# An antibody against a Streptomyces SseB family protein

The surface this antibody covers on its target, an SseB family protein from Streptomyces, is made of exposed loops, part of a helix and a largely hydrophobic stretch of strands. The binder is an Fv, a pair of heavy and light variable domains whose CDR loops reach across that surface.

Target sequence: MPASARLYFRRAERPGFLTVQGPSGPLVPMFTSLEALARFAGPCSWASTTAADALDLLPDGCRILVDPLGRRPLLLGRSATGGAEGGGRDE

Starting antibody: VH: EVQLVESGGGLVQPGGSLRLSCAASGFTLSNYNMHWVRQAPGKGLEWVSAILFIGGKTYYADSVKGRFTISRDNSKNTLYLQMNSLRAEDTAVYYCARAWLAISDAPDNSPVWGQGTLVTVSS VL: DIQMTQSPSSLSASVGDRVTITCQASQDNTLFFNWYQQKPGKAPKLLIYDASNLQTGVPSRFSGSGSGTDFTFTISSLQPEDIATYYCQQENFPYLTFGQGTKVEIK

Modelled complex:
Amino acid sequence: MPASARLYFRRAERPGFLTVQGPSGPLVPMFTSLEALARFAGPCSWASTTAADALDLLPDGCRILVDPLGRRPLLLGRSATGGAEGGGRDE
Amino acid sequence: EVQLVESGGGLVQPGGSLRLSCAASGFTLSNYNMHWVRQAPGKGLEWVSAILFIGGKTYYADSVKGRFTISRDNSKNTLYLQMNSLRAEDTAVYYCARAWLAISDAPDNSPVWGQGTLVTVSS
Amino acid sequence: DIQMTQSPSSLSASVGDRVTITCQASQDNTLFFNWYQQKPGKAPKLLIYDASNLQTGVPSRFSGSGSGTDFTFTISSLQPEDIATYYCQQENFPYLTFGQGTKVEIK
Repeated sequence: MPASARLYFRRAERPGFLTVQGPSGPLVPMFTSLEALARFAGPCSWASTTAADALDLLPDGCRILVDPLGRRPLLLGRSATGGAEGGGRDE
Repeated sequence: EVQLVESGGGLVQPGGSLRLSCAASGFTLSNYNMHWVRQAPGKGLEWVSAILFIGGKTYYADSVKGRFTISRDNSKNTLYLQMNSLRAEDTAVYYCARAWLAISDAPDNSPVWGQGTLVTVSS
Repeated sequence: DIQMTQSPSSLSASVGDRVTITCQASQDNTLFFNWYQQKPGKAPKLLIYDASNLQTGVPSRFSGSGSGTDFTFTISSLQPEDIATYYCQQENFPYLTFGQGTKVEIK
């Protein structure tokens, strides 16, 4: 995914990102279009940023789940899971 | 204790209908993606249907679209599978399963499976 | 349609042998890749999650690796209690997809 690609996300009432829990830590759902966001969350307040800026804003151990209902969903960022296996995956 | 218990299986004639239930305890069912998975005798696992925590959206395998309906009743913490126009190839043990993804901060969100309920479609 | 091709379909090995099972996804869109063990008459039991993480309470002789479309499951030293059918499985939002299974037997 290009660093300049724009990602849309549901805006929380409070500071921080709305998250879901995955097998290896928290995930923030983000979307490549407002249509994709609406399919996932319905009508909602939203914001957008670039993929690079979104990664800089992530809490430690949190990854971005791009287009979870799309044909090619994608995880961005570092896994929260530690241990020996963590060295093979970079953001 | 986190638990899923299926019920409602049995013998049914082709073209008939059956409703399966899956009672959840120890967790809030609507916080998770929930699935039905079936296994024909001596065969592998086959995904059947899902209902998502977000918006309650429903999805079906092509082999069951238009015949099966997944639903949930949040007040009873129970998942359902309504099976209509049953065919011999629907004969299987039906499992309900909890998936990883959740809007829950529970300490363990691991998948959970029920014990299964047998559906036999036979003349 | 996403398909998972698991190899081999069955195998026989001796106690203590290293056993390797592979799984190939038809598309490079796997989010969470898991391995399950199933014994006759029982529900599937999760062994490995997110490709390589060992589930709590699972013996360390079980391991997993891989990414993209190619995934590997290994039993480092086969034990008699490991007789079962093993399934690779991916969780994509909203689908679960299973391999056809590998039946493991003792010689």

Numbering runs sequentially along each chain, without a standard antibody scheme. Residues marked heavy or light are the binder's. All structures and binding effects here are computed and would need confirming by experiment. Each round tests a mutation against the reference, the best design so far, beginning with the starting antibody.

## The target loop around Pro23

Light Tyr49, a framework residue, packs on target Pro23. Does mutating tyrosine 49 to leucine hurt binding? Yes, predicted binding falls sharply, and the variant has no reliable docked structure. Proline rings stack well against aromatic faces, which leucine lacks, so that may be the loss. Light Tyr49 stays.

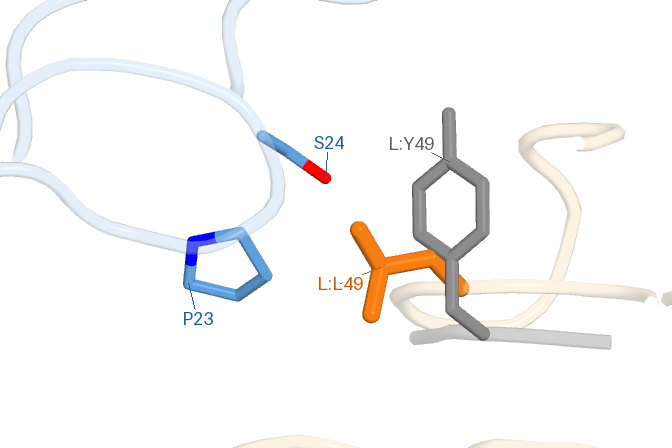
Light tyrosine 49 to leucine near target Pro23 and Ser24, with the old side chain gray, the new one orange and target residues blue. These views use one predicted model apiece and draw its polar contacts as dashes; the text follows the consensus of the predictions, so the two can differ.

Heavy Asp105, in CDR-H3, only grazes target Gln21. Would mutating aspartate 105 to threonine weaken the antibody's grip? No, predicted binding holds about steady. The threonine makes no lasting contact with the target, and the negative charge seems to matter little at this fringe position. The reference keeps its aspartate.

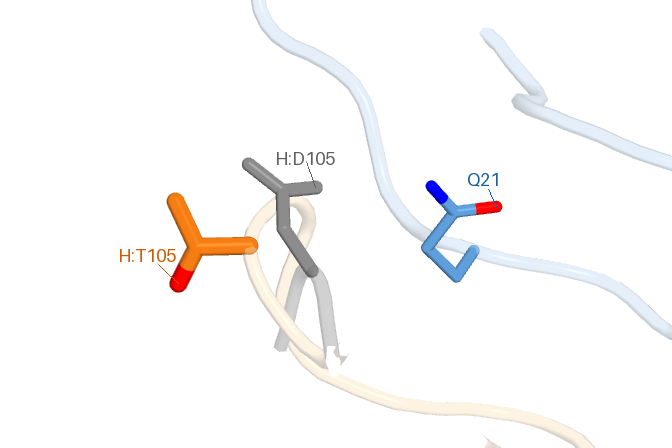
Heavy aspartate 105 to threonine, with target Gln21.

Heavy Trp100, in CDR-H3, also rests on target Pro23. Is it true that mutating tryptophan 100 to lysine leaves binding about equal? It is false: the variant is predicted to bind far worse, and its placement on the target is uncertain. A flexible, charged chain is probably a poor substitute for a broad ring against proline. The mutation is dropped.

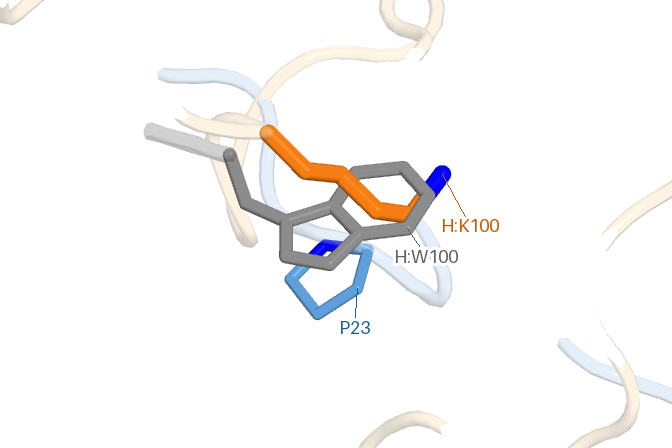
Heavy tryptophan 100 to lysine beside target Pro23, with the variant laid onto the earlier design's pose.

Light Phe32, in CDR-L1, lies against target Pro23, Leu27 and Leu75. How does mutating phenylalanine 32 to leucine alter the interaction? The computed interaction is greatly diminished, and no dependable binding pose emerges. Leucine is hydrophobic too, so the ring's size and shape are likely what let it span the target's loop and strands. Light Phe32 is retained.

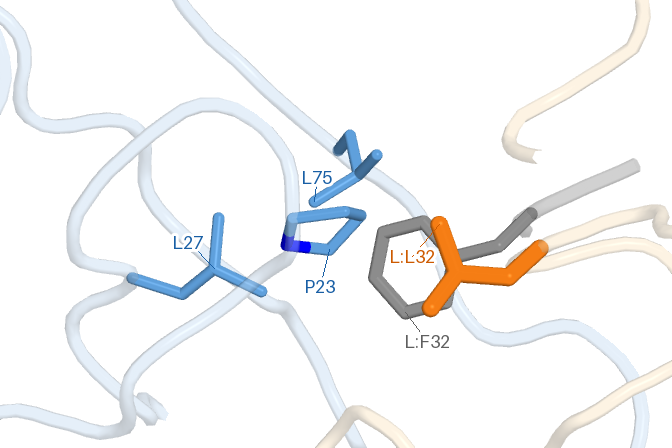
Light phenylalanine 32 to leucine, with target Pro23, Leu27 and Leu75.

Heavy Trp100 still covers target Pro23 in the reference. Does mutating tryptophan 100 to alanine hurt binding? Yes, the prediction is far worse, again without a trustworthy complex. Alanine brings no charge, so the lysine and alanine results together point to the missing ring as the common problem. The tryptophan stays.

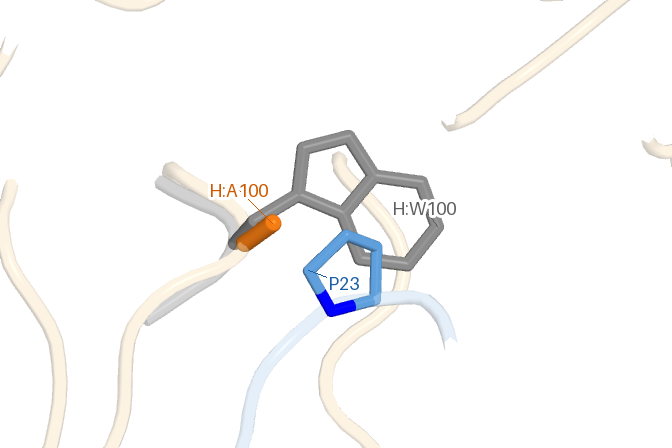
Heavy tryptophan 100 to alanine beside target Pro23.

Heavy Leu101, in CDR-H3, brushes target Val20, Gln21, Gly22 and Leu27. Would mutating leucine 101 to histidine loosen the grip? Yes, binding is expected to weaken greatly, and the variant cannot be docked with confidence. Such faint contacts hardly explain the size of the loss, although a polar ring may fit badly in this partly hydrophobic spot. The reference is unchanged.

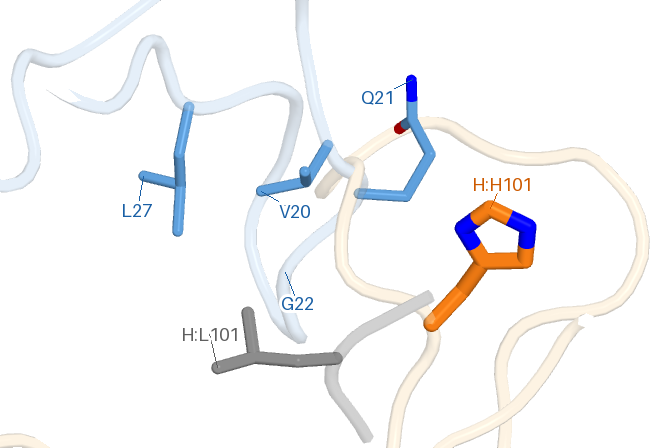
Heavy leucine 101 to histidine near target Val20, Gln21, Gly22 and Leu27, with the variant laid onto the earlier design's pose.

## CDR-H2 and the target helix

Heavy Lys57 hydrogen-bonds to the backbone of target Arg39, in the helix. Is it true that mutating lysine 57 to leucine leaves binding about equal? It is false: the variant is predicted to bind better. The leucine gives up that bond and packs on target Leu69. Elsewhere, light Asn29 loses its bond to the backbone of target Arg71, and light Phe93 comes off target Phe40.

An exposed hydrogen bond competes with water and often yields little, so burying leucine against leucine may be the better trade. The design with heavy Leu57 becomes the reference.

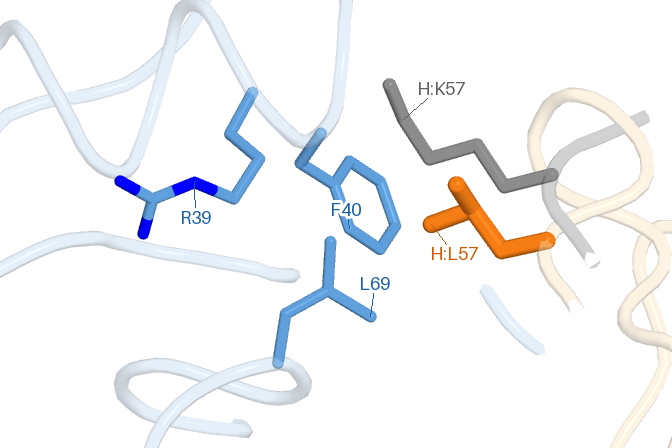
Heavy lysine 57 to leucine, with target Arg39, Phe40 and Leu69.

Heavy Gly55, in the same loop, has no stable contact with the target. How does mutating glycine 55 to arginine alter the interaction? The modelled interaction is enhanced. The arginine hydrogen-bonds to the backbone of target Arg39 and packs on Ala41, while light Leu31 loses its packing on target Leu65. Backbone carbonyls near the end of a helix are often free to accept hydrogen bonds, which may suit a long, positively charged donor. Heavy Arg55 joins heavy Leu57 in the reference.

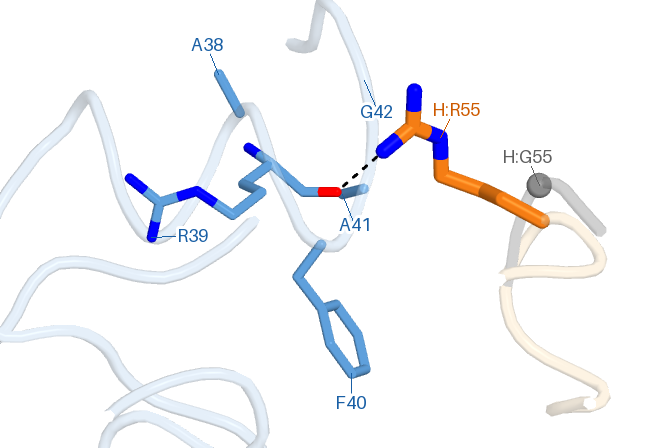
Heavy glycine 55 to arginine, with target Ala38, Arg39, Phe40, Ala41 and Gly42.

## Across the target's loop, helix and strands

In this reference, heavy Leu101 packs on target Val20. Does mutating leucine 101 to serine hurt binding? Yes, the predicted loss is large. The serine merely skims target Gln21, and although light Leu31 regains target Leu65, that does not compensate. Both histidine and serine fare badly here, suggesting a need for a nonpolar side chain, perhaps partly to support the shape of CDR-H3. Heavy Leu101 remains.

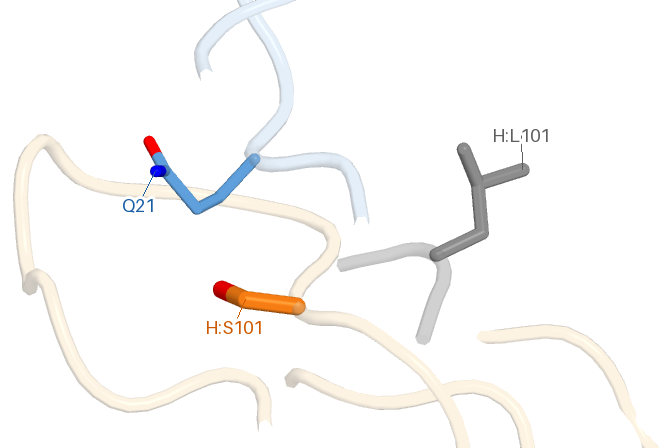
Heavy leucine 101 to serine near target Gln21, with the old binder laid onto the new pose.

Light Asp50, in CDR-L2, packs on target Pro23, hydrogen-bonds to Ser24 and forms a salt bridge with Arg63. Would mutating aspartate 50 to leucine hurt the grip? Yes, it would weaken predicted binding. The leucine keeps only the packing on Pro23, and light Asn53 also loses its bond to target Ser24, though heavy Ser104 gains one to target Thr19. The likely cost is leaving a target hydroxyl and a positive charge without their partners. The aspartate is kept.

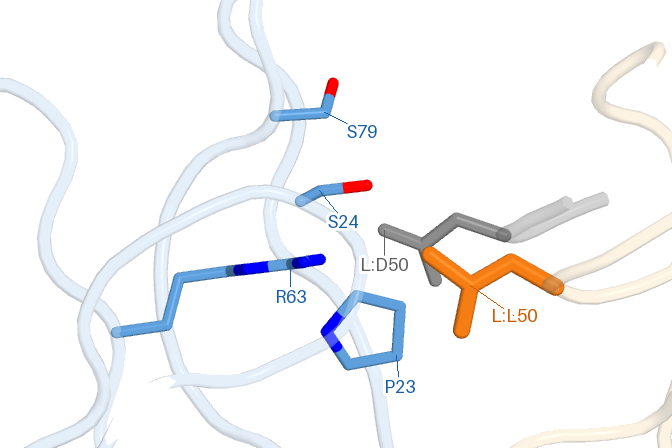
Light aspartate 50 to leucine, with target Pro23, Ser24, Arg63 and Ser79.

Light Tyr49 still sits against target Pro23. Is it true that mutating tyrosine 49 to phenylalanine leaves binding about equal? It is true: the predictions are much the same. Phenylalanine preserves the packing on Pro23, while heavy Leu101 slips off target Val20. Set beside the leucine result, this suggests that the ring matters and the hydroxyl is dispensable. With no clear gain, the reference keeps tyrosine.

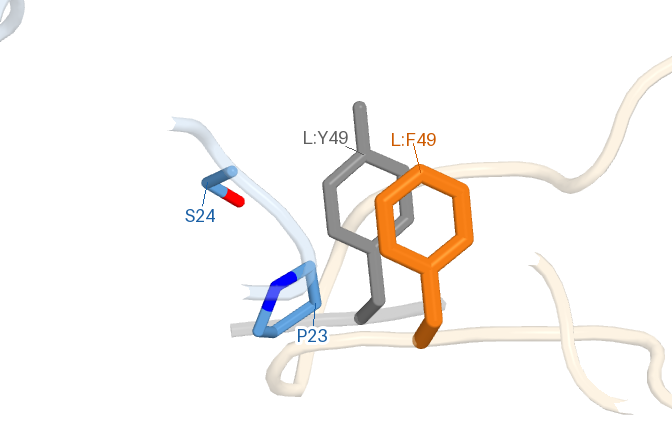
Light tyrosine 49 to phenylalanine, with target Pro23 and Ser24.

Heavy Arg55 bonds to the backbone of target Arg39 and leans on Ala41. How does mutating arginine 55 to proline alter the interaction? The predicted interaction is severely diminished. Proline holds no steady contact with the target; light Leu31 picks up target Leu65, and heavy Leu101 loses target Val20. Proline cannot donate a hydrogen bond, and its rigid backbone may also strain a loop that began with glycine here. Heavy Arg55 stays.

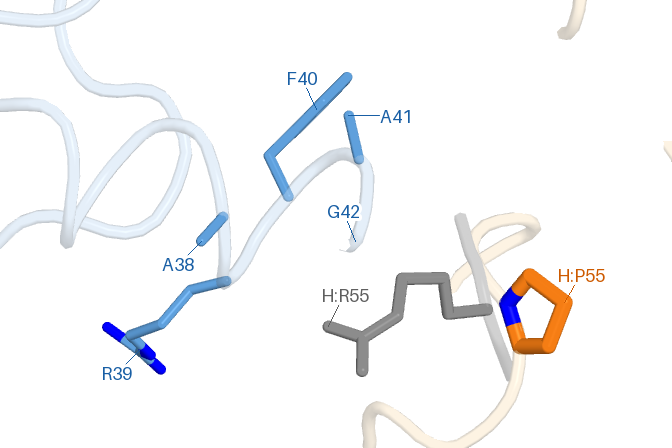
Heavy arginine 55 to proline, with target Ala38, Arg39, Phe40, Ala41 and Gly42.

Light Leu31, in CDR-L1, nestles against target Pro73, Leu74 and Leu75. Does mutating leucine 31 to tryptophan hurt binding? Yes, computed binding is far weaker. The tryptophan packs on target Leu65 and Pro73 but no longer on Leu74 or Leu75, and heavy Leu101 loses target Val20. The large ring probably cannot settle against the strand as leucine does, so added hydrophobic bulk is no substitute for fit. The mutation is set aside.

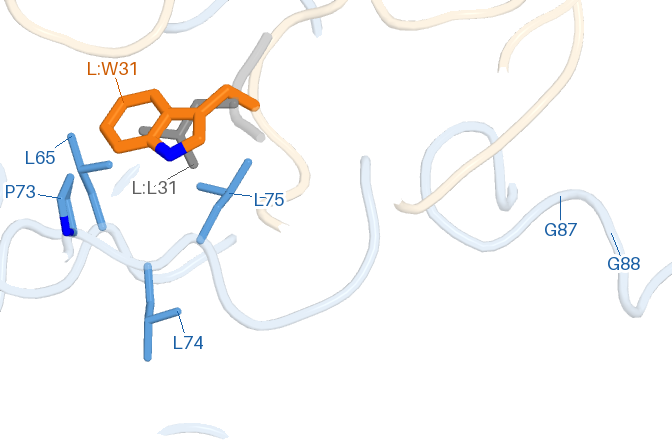
Light leucine 31 to tryptophan, with target Leu65, Pro73, Leu74, Leu75, Gly87 and Gly88.

## The heavy-chain loops and the light framework

Heavy Ser110, in CDR-H3, makes no persistent contact with the target. Would mutating serine 110 to asparagine hurt the grip? No, it is predicted to improve it. The asparagine makes no steady contact either, but heavy Ser104 gains a backbone hydrogen bond to target Gln21, while heavy Leu101 loses its packing on target Val20. Direct contacts do not explain the gain, which may come from a shift in the shape of the loop. Heavy Asn110 is carried forward in the new reference.

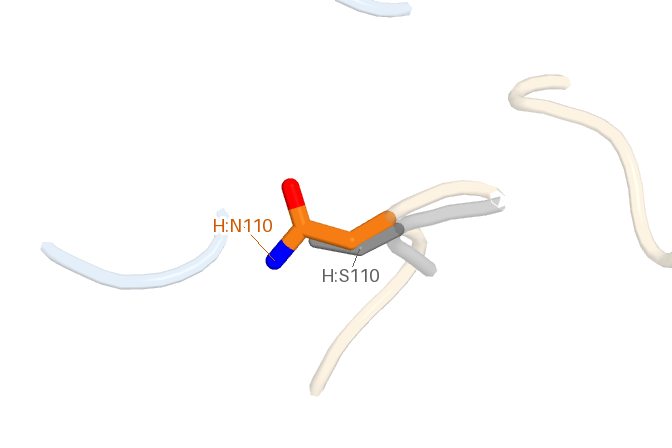
Heavy serine 110 to asparagine, with no target residue close enough to be drawn.

Heavy Phe53, in CDR-H2, presses on target Val20. Is it true that mutating phenylalanine 53 to valine leaves binding about equal? It is false: the variant is expected to bind much worse. Valine makes no lasting contact with the target, probably because it is too short to cross the gap that the ring fills. The phenylalanine is retained.

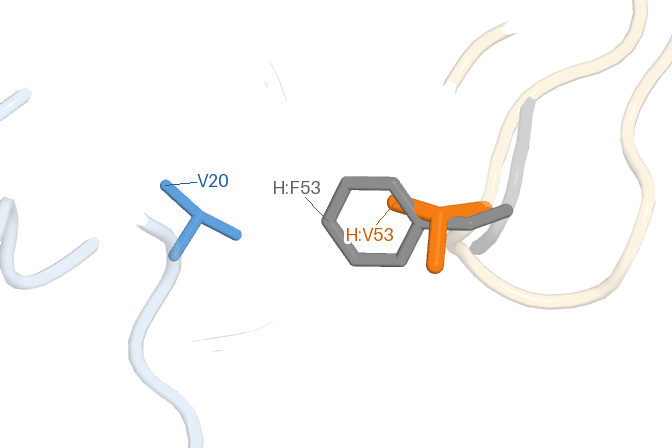
Heavy phenylalanine 53 to valine, with target Val20.

Light Tyr49 continues to pack on target Pro23. How does mutating tyrosine 49 to asparagine alter the interaction? The predicted interaction is diminished. Asparagine only grazes target Pro23 and Ser24. This fits a preference for an aromatic ring, though the contacts do not explain why the drop is milder than with leucine, which was tested in an earlier reference. Tyrosine stays.

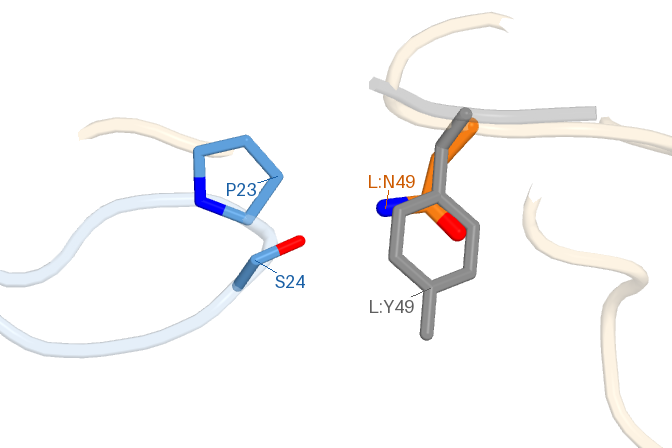
Light tyrosine 49 to asparagine, with target Pro23 and Ser24.

Heavy Ile103, in CDR-H3, makes only glancing contact with target Gln21. Does mutating isoleucine 103 to valine hurt binding? No, predicted binding is essentially unchanged. Valine brushes Gln21 in the same way, so the methyl group it lacks probably contributes little. The reference keeps isoleucine.

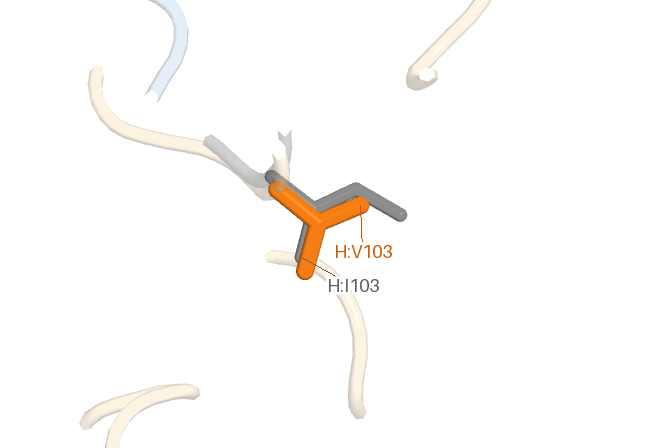
Heavy isoleucine 103 to valine, with no target residue close enough to be drawn.

## The whole interface

The best design carries three heavy-chain mutations: lysine 57 to leucine, glycine 55 to arginine and serine 110 to asparagine. It is predicted to bind far better than the starting antibody, with a confidently modelled interface.

Final antibody: VH: EVQLVESGGGLVQPGGSLRLSCAASGFTLSNYNMHWVRQAPGKGLEWVSAILFIRGLTYYADSVKGRFTISRDNSKNTLYLQMNSLRAEDTAVYYCARAWLAISDAPDNNPVWGQGTLVTVSS VL: DIQMTQSPSSLSASVGDRVTITCQASQDNTLFFNWYQQKPGKAPKLLIYDASNLQTGVPSRFSGSGSGTDFTFTISSLQPEDIATYYCQQENFPYLTFGQGTKVEIK

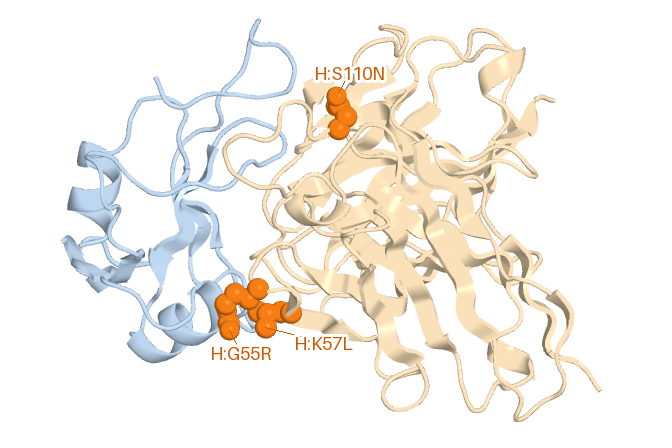
The final complex, with the target pale blue, the binder pale orange and side chains that differ from the start as orange spheres.

The predictions favor aromatic rings around target Pro23: tryptophan at heavy 100, phenylalanine at light 32, and tyrosine or phenylalanine at light 49. They also favor the reach of heavy Phe53 toward target Val20, and the fit of light Leu31 against target Leu65 and Pro73 through Leu75.

The preferred polar partners are light Asp50, for target Ser24 and Arg63, and heavy Arg55, which in the final model bonds to the backbone of target Arg39 and Phe40. Leucine is favored at heavy 57 and 101, and asparagine at heavy 110, although none of them shows a firm target contact in that model. Heavy 103 and 105 tolerate the modest changes tried.

The predictions argue against replacing the contacting rings with non-aromatic side chains, putting polar residues at heavy 101, removing the carboxylate at light 50, placing proline at heavy 55 or crowding light 31 with tryptophan.